# Designing an antibody Fv against PirA

Target, bacterial PirA: MSNNIKHETDYSHDWTVEPNGGVTEVDSKHTPIIPEVGRSVDIENTGRGELTIQYQWGAPFMAGGWKVAKSHVVQRDETYHLQRPDNAFYHQRIVVINNGASRGFCTIYYH

Starting Fv, numbered sequentially along each chain: VH: EVKLEESGGGLVQPGGSMKLSCVASGFTFSDYYINWVRQSPEKGLEWVAEILVSSKGDVTYYAESVKGRFTISSDKSKRSVYLQMNNLRAEDTGIYFCSLEIDVYDYWGQGTLVTVSS VL: QAVVTQESALTTSPGETVTLTCRSSTGAISTTRPVNWVQEKPDHLFTGLIGGGNDRVPGVPARFSGSLIGDKAALTITGAQTDDEAIYFCALRSNKRMVFGGGTKLTVL

The predicted pose of the binder on its target:
Amino acid sequence: MSNNIKHETDYSHDWTVEPNGGVTEVDSKHTPIIPEVGRSVDIENTGRGELTIQYQWGAPFMAGGWKVAKSHVVQRDETYHLQRPDNAFYHQRIVVINNGASRGFCTIYYH
Amino acid sequence: EVKLEESGGGLVQPGGSMKLSCVASGFTFSDYYINWVRQSPEKGLEWVAEILVSSKGDVTYYAESVKGRFTISSDKSKRSVYLQMNNLRAEDTGIYFCSLEIDVYDYWGQGTLVTVSS
Amino acid sequence: QAVVTQESALTTSPGETVTLTCRSSTGAISTTRPVNWVQEKPDHLFTGLIGGGNDRVPGVPARFSGSLIGDKAALTITGAQTDDEAIYFCALRSNKRMVFGGGTKLTVL
Repeated sequence: MSNNIKHETDYSHDWTVEPNGGVTEVDSKHTPIIPEVGRSVDIENTGRGELTIQYQWGAPFMAGGWKVAKSHVVQRDETYHLQRPDNAFYHQRIVVINNGASRGFCTIYYH
Repeated sequence: EVKLEESGGGLVQPGGSMKLSCVASGFTFSDYYINWVRQSPEKGLEWVAEILVSSKGDVTYYAESVKGRFTISSDKSKRSVYLQMNNLRAEDTGIYFCSLEIDVYDYWGQGTLVTVSS
Repeated sequence: QAVVTQESALTTSPGETVTLTCRSSTGAISTTRPVNWVQEKPDHLFTGLIGGGNDRVPGVPARFSGSLIGDKAALTITGAQTDDEAIYFCALRSNKRMVFGGGTKLTVL
């Protein structure tokens, strides 16, 4: 029997994150006229090293710059629930950051 | 060029102790993973221990067969990793390799022979 | 605990394509839990070949490739050469440990 955690929203995607400061955008939503709330995800860190998952946001018509709404360090073999912020945003994304020497591997489950 | 060099192997009696060294060079990351792996004719390749060398503190993992007897450590200034082996048994006999992972790529040293025999 | 299984021996001829397989008893091998492949030549010379499931270590010839076939990892040598005669190990990282297969002795006749 598998040790996999099953989630009711049933969408997932496997991601890699380049080592040494690599950043992978695993979700984004851009609603520049009417801000919207995002979605929650679970992250399963299947790689060798820790990963950092962040919810980020931007204002409408903003050049550059993402701001961090939530951040968590996901340990090796940890599954973590990143709850969406209650705030509505014009621009929002979820990123996974890898500052380690080994390539990052994770599965994101979208809700 | 990534290079690894093991040293410190030799002949030791059962119950004895020995310390192996692994010097790693040719990369610039401050955090990196080193594994000790041993090879014997009877068991093939067997993972022994892992260390994440990190400025935030080292993290170590051990095979169940060596837990409590072996200790892996680092000297970051020398880019060296050590394997302290205590209470050695005949089944610990083998060629001990260190390996380094950069990204997804493994690099291996030449090995150092450990013989545990009466 | 997981057991990683490989063919004990395979025989091929120069120029032929041969595939070695690697399977975990728990079915853990996947795109996010890939295996690494390592070659052993005499005398105990270990060289990494494939990491991350299908990424060749720099300097490894293009005839070596990795893939995932169901829950098995595969190492394919396309156009085997006589100096590919060696023992090939796969390694799986899982649950804060590393597990090696028993190795496949490849003979090239």

All structures and binding changes here are computed predictions, not experimental observations.

## Design 1

Q: Say we engineer light-chain T32->R into CDR-L1, where threonine touches target D14 and T46. Predicted gain, loss, or no real change in binding?

A: A predicted loss, so the starting design stays. Arginine keeps the D14 contact and the backbone hydrogen bond to T46, but stops resting against T46, and light-chain R33 loses its salt bridge to target D77. The long side chain probably fits poorly.

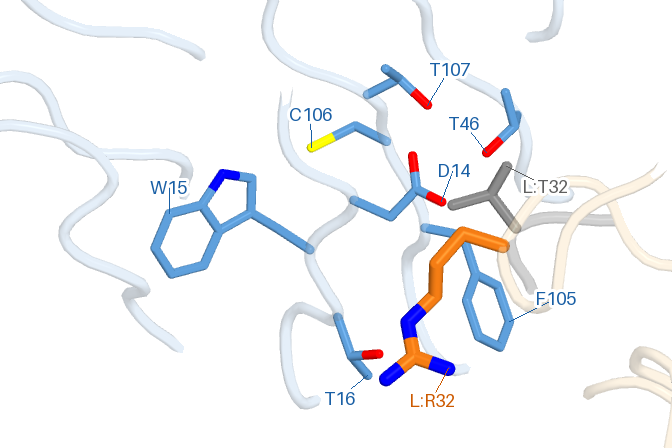
Light-chain T32->R near target D14, T46 and T107, with the old side chain gray, the new one orange and target residues blue. Throughout, dashed lines are the polar contacts of just the one model drawn; some don't hold up in repeat predictions, and the text doesn't count them.

## Design 2

Q: What happens to predicted affinity when heavy-chain F29->I replaces a CDR-H1 phenylalanine that touches target N20?

A: Predicted affinity rises, and this becomes the running best. Isoleucine makes no lasting target contact, heavy-chain Y32 now meets target A101, and light-chain K96 loses a backbone hydrogen bond to target D77. The benefit may be indirect, through how the loop settles.

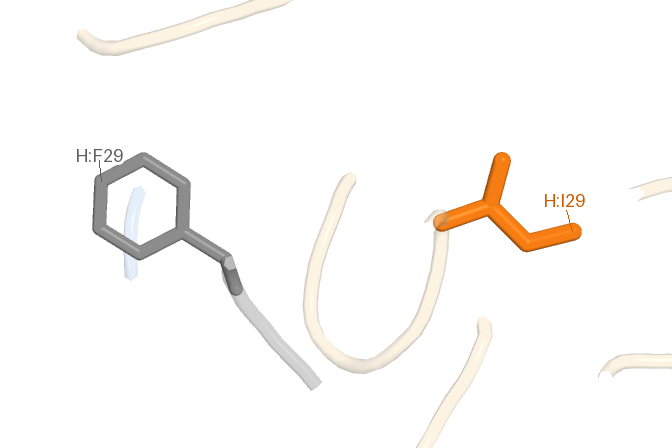
Heavy-chain F29->I, with the old binder laid onto the new pose and no target residue close enough to draw.

## Design 3

Q: Which direction does modelled affinity move with light-chain M98->N, at a CDR-L3 methionine that only grazes target R48?

A: Sharply downward in the model, and the mutation is dropped. Asparagine hydrogen-bonds to R48 and light-chain R93 gains a salt bridge to target D77, but light-chain T31 loses target D14 and heavy-chain D103 loses target P19. Methionine may provide nonpolar support for the binding loops.

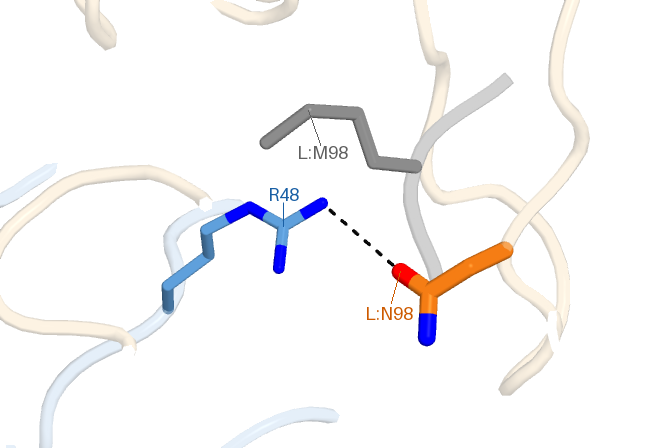
Light-chain M98->N beside target R48.

## Design 4

Q: Does light-chain G53->I, at a CDR-L2 glycine with no lasting target contact, weaken or strengthen predicted binding?

A: It weakens predicted binding, so glycine stays. Isoleucine does not engage PirA either, and the contacts leave the result unexplained.

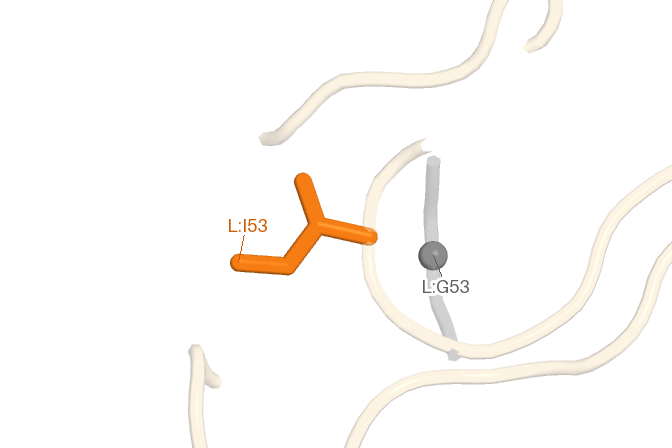
Light-chain G53->I, with no target residue near enough to show.

## Design 5

Q: Heavy-chain L52->K changes a CDR-H2 leucine that has no regular partner on PirA. Is predicted binding better, or not?

A: It is predicted to be worse, and the running best stands. Lysine forms a salt bridge with target E50, but the pose shifts, and heavy-chain Y33 leaves target R48 and S102 for R76. The rearrangement probably costs more than the new pairings return.

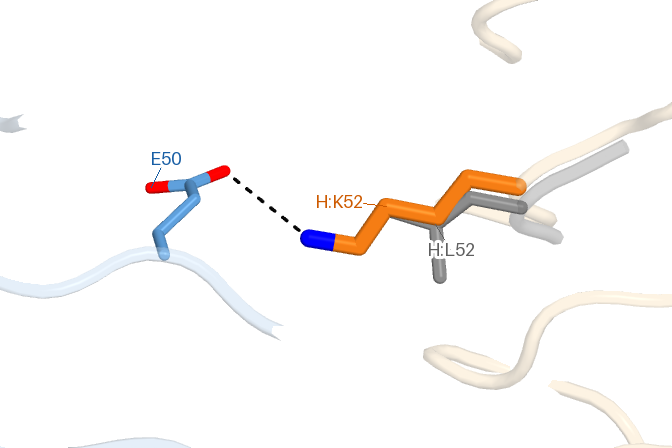
Heavy-chain L52->K beside target E50, with the old binder laid onto the new pose.

## Design 6

Q: Light-chain R93->L replaces a CDR-L3 arginine lying against the similarly charged target R48. May I ask whether that is bad news for predicted binding?

A: No, the prediction is good news, and this becomes the running best. Leucine nestles against target G47, R48 and R76. Heavy-chain Y33 gains target G49 and light-chain K96 engages R76, though light-chain T32 stops resting on target T46. Leucine likely relieves repulsion while covering the nonpolar stems of the target arginines.

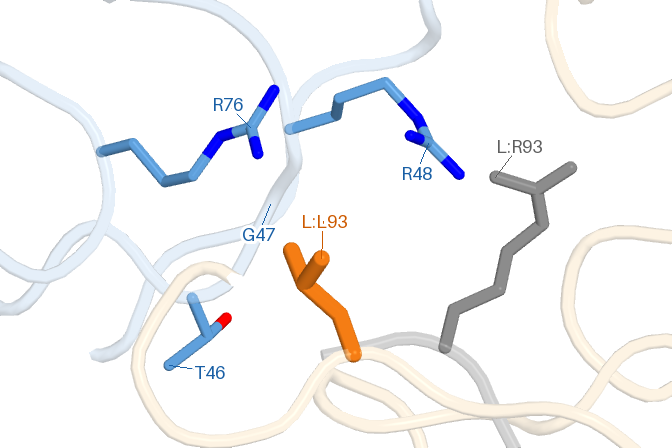
Light-chain R93->L among target G47, R48 and R76.

## Design 7

Q: Say we introduce light-chain T32->N. Threonine now touches target D14, F105 and C106, with a hydrogen bond to T107 and a backbone one to T46. Predicted gain, loss, or no real change?

A: No real change is predicted, so threonine stays. Asparagine keeps both bonds and adds a backbone bond to D14, while touching T46 in place of F105 and C106. Another small polar residue seems able to do the job.

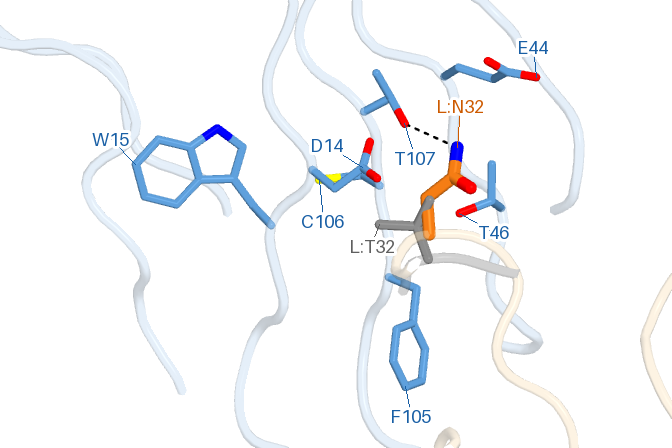
Light-chain T32->N near target D14, T46 and T107.

## Design 8

Q: What happens to computed affinity when light-chain T32->R is made in the current running best, where threonine hydrogen-bonds to target T107?

A: Computed affinity falls, and the mutation is dropped. Arginine gains a salt bridge to target E44 but gives up F105, C106 and T107. The charge pair apparently cannot replace that close fit.

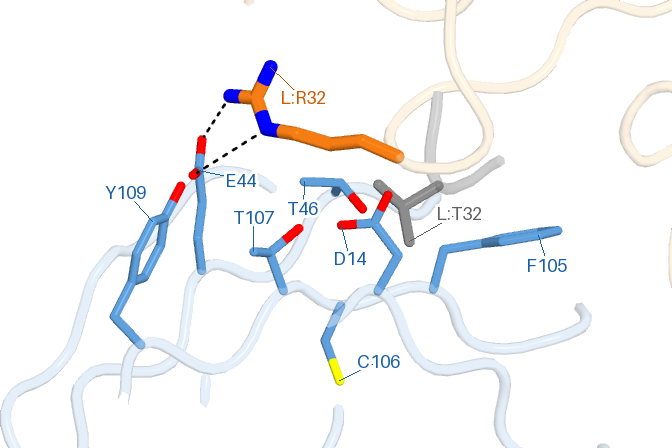
Light-chain T32->R near target D14, E44, T46 and T107.

## Design 9

Q: Which way does predicted affinity move with light-chain N95->R, at a CDR-L3 asparagine that just brushes target D77?

A: Nowhere much; the prediction stays put, as does the running best. Arginine also only brushes D77, probably too loosely for the opposite charges to matter.

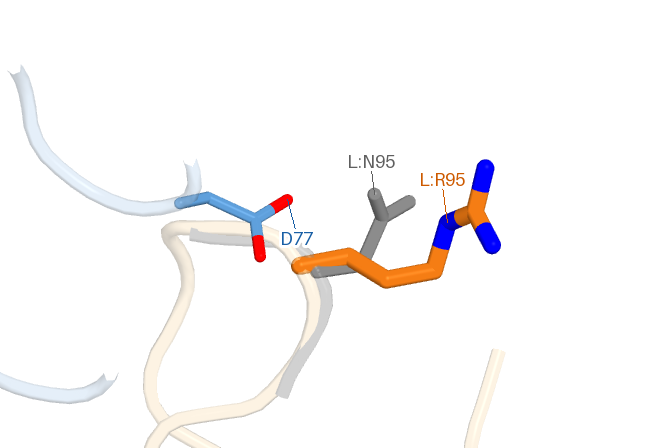
Light-chain N95->R beside target D77.

## Design 10

Q: Light-chain T32->Y puts a ring where threonine meets target D14, T46, F105, C106 and T107. Does it weaken or strengthen modelled binding?

A: It greatly weakens modelled binding and is discarded. Of those partners, tyrosine retains only D14, suggesting that the ring is too bulky for the site.

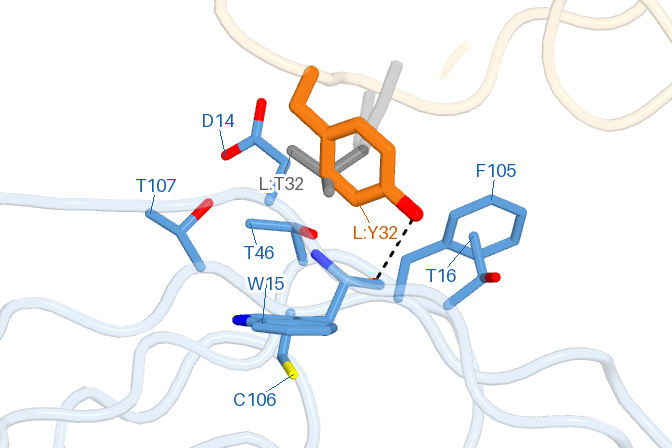
Light-chain T32->Y near target D14, T46 and F105.

## Design 11

Q: Is predicted binding better after light-chain L93->N, which replaces the leucine lying against target G47, R48 and R76?

A: No, it is predicted to be worse, and leucine stays. Asparagine trades that packing for a hydrogen bond to R48. Target R76 also loses its contact with heavy-chain Y61 and its backbone bond with light-chain K96. Nonpolar coverage seems more valuable here than a polar link.

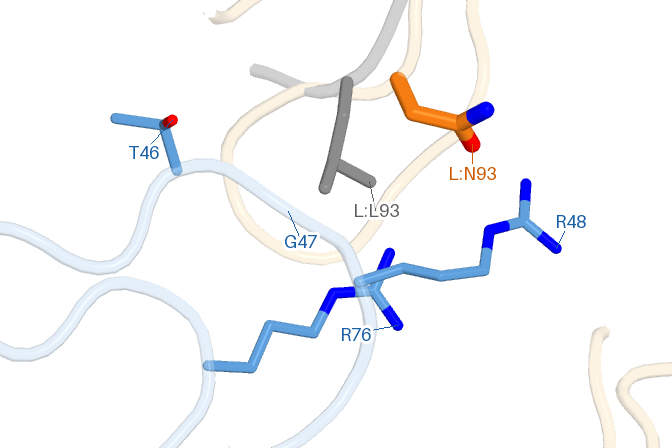
Light-chain L93->N among target G47, R48 and R76.

## Design 12

Q: Would you say light-chain T32->P, replacing the threonine that bonds to target T46 and T107, is bad news for predicted binding?

A: Yes, the prediction is very bad news, and threonine stays. Proline touches target D14 and T46 and keeps the backbone bond, but loses F105, C106 and T107. Its rigid ring and lack of a polar group may both contribute.

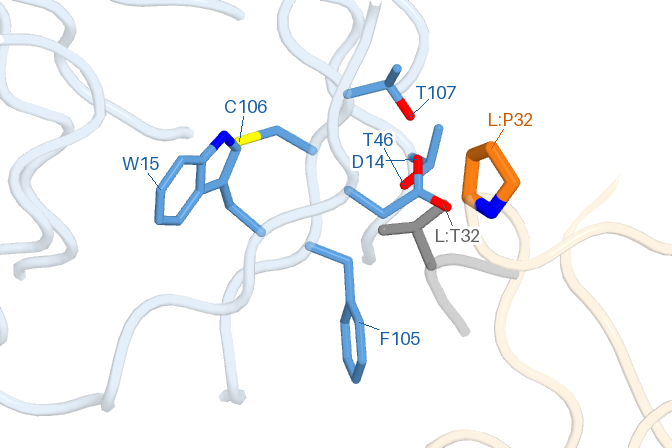
Light-chain T32->P near target D14, T46 and T107.

## Design 13

Q: Say we engineer heavy-chain I102->Y into CDR-H3, where isoleucine skims target A101. Predicted gain, loss, or no real change?

A: A predicted loss, leaving the running best unchanged. Tyrosine lies against target N20 and A101 and hydrogen-bonds to N20. However, heavy-chain Y32 loses A101, and heavy-chain Y33 loses target G49 and its bond to the R48 backbone. The larger residue probably displaces useful neighbours.

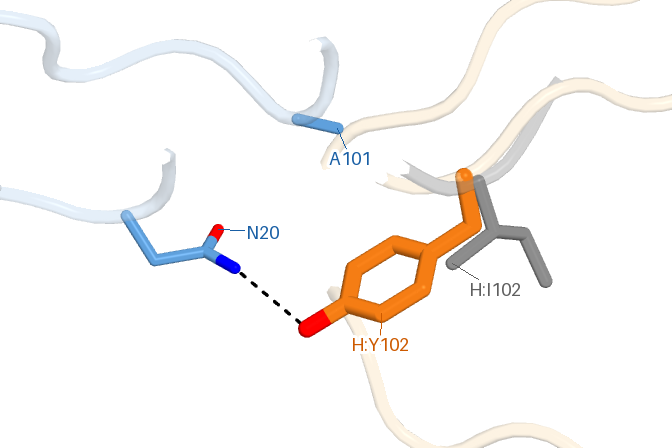
Heavy-chain I102->Y beside target N20 and A101.

## Design 14

Q: What happens to expected affinity when light-chain T32->L replaces the threonine that touches target D14, F105 and C106 and bonds to T107?

A: Expected affinity falls steeply, and the mutation is dropped. Leucine keeps the backbone bond to target T46 and touches T46 and T107, but loses the T107 hydrogen bond and the other contacts. Nonpolar bulk appears a poor substitute for a compact polar group.

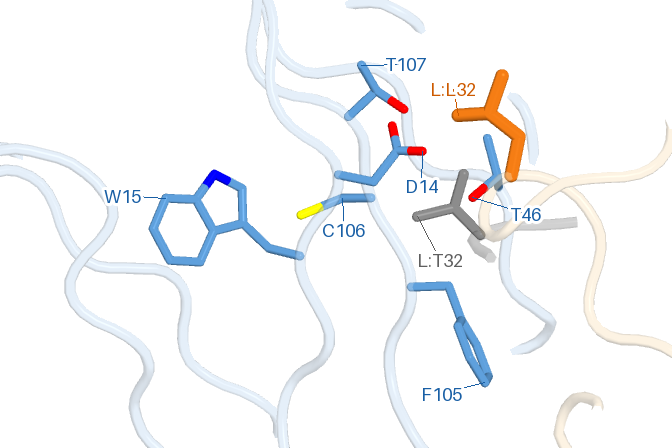
Light-chain T32->L near target D14, T46 and T107.

## Design 15

Q: Which direction does computed affinity move with light-chain M98->R, at the methionine lightly touching target R48?

A: Far downward in the prediction, so methionine stays. Arginine brings positive charge close to R48, heavy-chain Y33 loses its bond to the R48 backbone, and heavy-chain Y32 loses target A101. Repulsion may contribute, but neutral asparagine also fares badly, which points to lost nonpolar support.

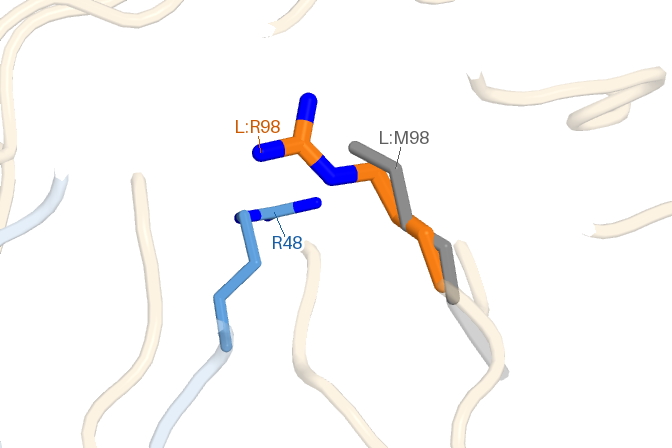
Light-chain M98->R beside target R48.

## Design 16

Q: Does light-chain L93->D, at the leucine covering target G47, R48 and R76, weaken or strengthen predicted binding?

A: It severely weakens predicted binding, and leucine is kept. Aspartate forms a salt bridge with R76, but leucine's packing disappears, along with R76's contact with heavy-chain Y61 and backbone bond with light-chain K96. As with asparagine, a short polar side chain seems to fill this space poorly.

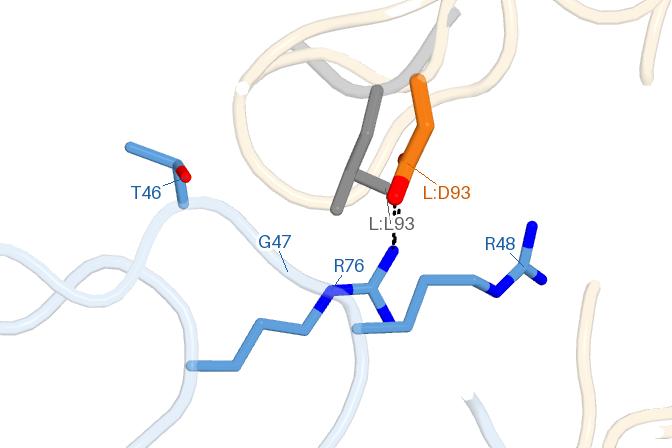
Light-chain L93->D among target G47, R48 and R76.

## Design 17

Q: Light-chain K96->E reverses the charge of a CDR-L3 lysine that touches target R76 and D77, with a backbone bond to R76. Is modelled binding better, or not?

A: Modelled binding is worse, so lysine stays. Glutamate still touches both residues, but the backbone bond moves to D77. Its negative charge now sits near that aspartate, which probably repels it.

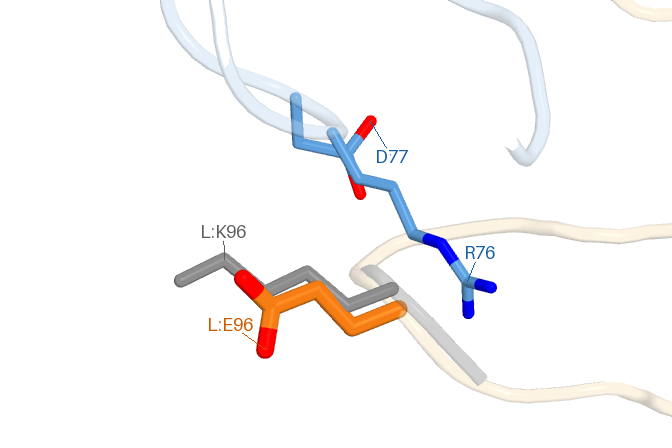
Light-chain K96->E beside target R76 and D77.

## Design 18

Q: May I ask whether heavy-chain V104->D, at a CDR-H3 valine resting against target R103 and F105, is bad news for predicted binding?

A: Yes, the prediction is far worse, and valine stays. The model cannot place this binder reliably, so its new contacts are unknown. A charge may be poorly tolerated against the ring of F105.

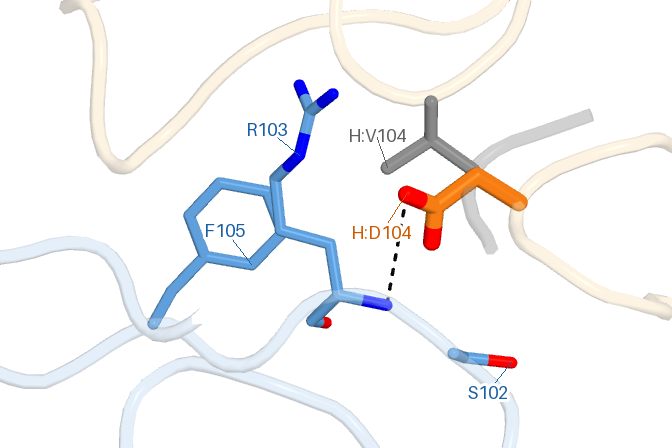
Heavy-chain V104->D near target S102, R103 and F105.

## The overall best design

The best design carries heavy-chain F29->I + light-chain R93->L. It is predicted to bind far better than the start, with a confidently modelled interface.

Final sequence: VH: EVKLEESGGGLVQPGGSMKLSCVASGFTISDYYINWVRQSPEKGLEWVAEILVSSKGDVTYYAESVKGRFTISSDKSKRSVYLQMNNLRAEDTGIYFCSLEIDVYDYWGQGTLVTVSS VL: QAVVTQESALTTSPGETVTLTCRSSTGAISTTRPVNWVQEKPDHLFTGLIGGGNDRVPGVPARFSGSLIGDKAALTITGAQTDDEAIYFCALLSNKRMVFGGGTKLTVL

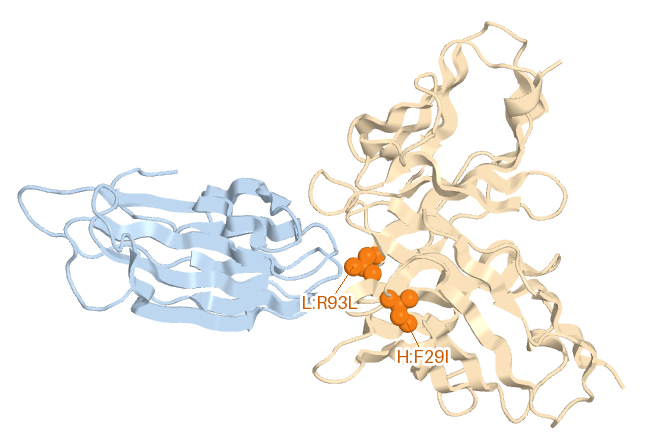
The whole final complex, with PirA pale blue, the binder pale orange and side chains that differ from the start as orange spheres.

## What PirA wants from a binder

The predictions favor meeting target R48 and R76 with both charge and packing. Heavy-chain E50 and E101 supply salt bridges, heavy-chain Y33 and Y61 add aromatic surface, and light-chain 93 does best as nonpolar leucine. Beside target D77, light-chain 96 favors lysine over glutamate.

Target R103 pairs with heavy-chain D103 and light-chain D55, while target F105 meets the nonpolar heavy-chain V104 and light-chain P34. Near target D14 and T107, light-chain 32 favors small, polar threonine or asparagine. Positions with little direct contact matter too: the predictions prefer heavy-chain I29 and light-chain G53 and M98.

They disfavor bulk or proline at light-chain 32, polar replacements at light-chain 93 and 98, and aspartate at heavy-chain 104. They also discourage adding a salt bridge or hydrogen bond at the expense of existing contacts, as at heavy-chain 52 and 102.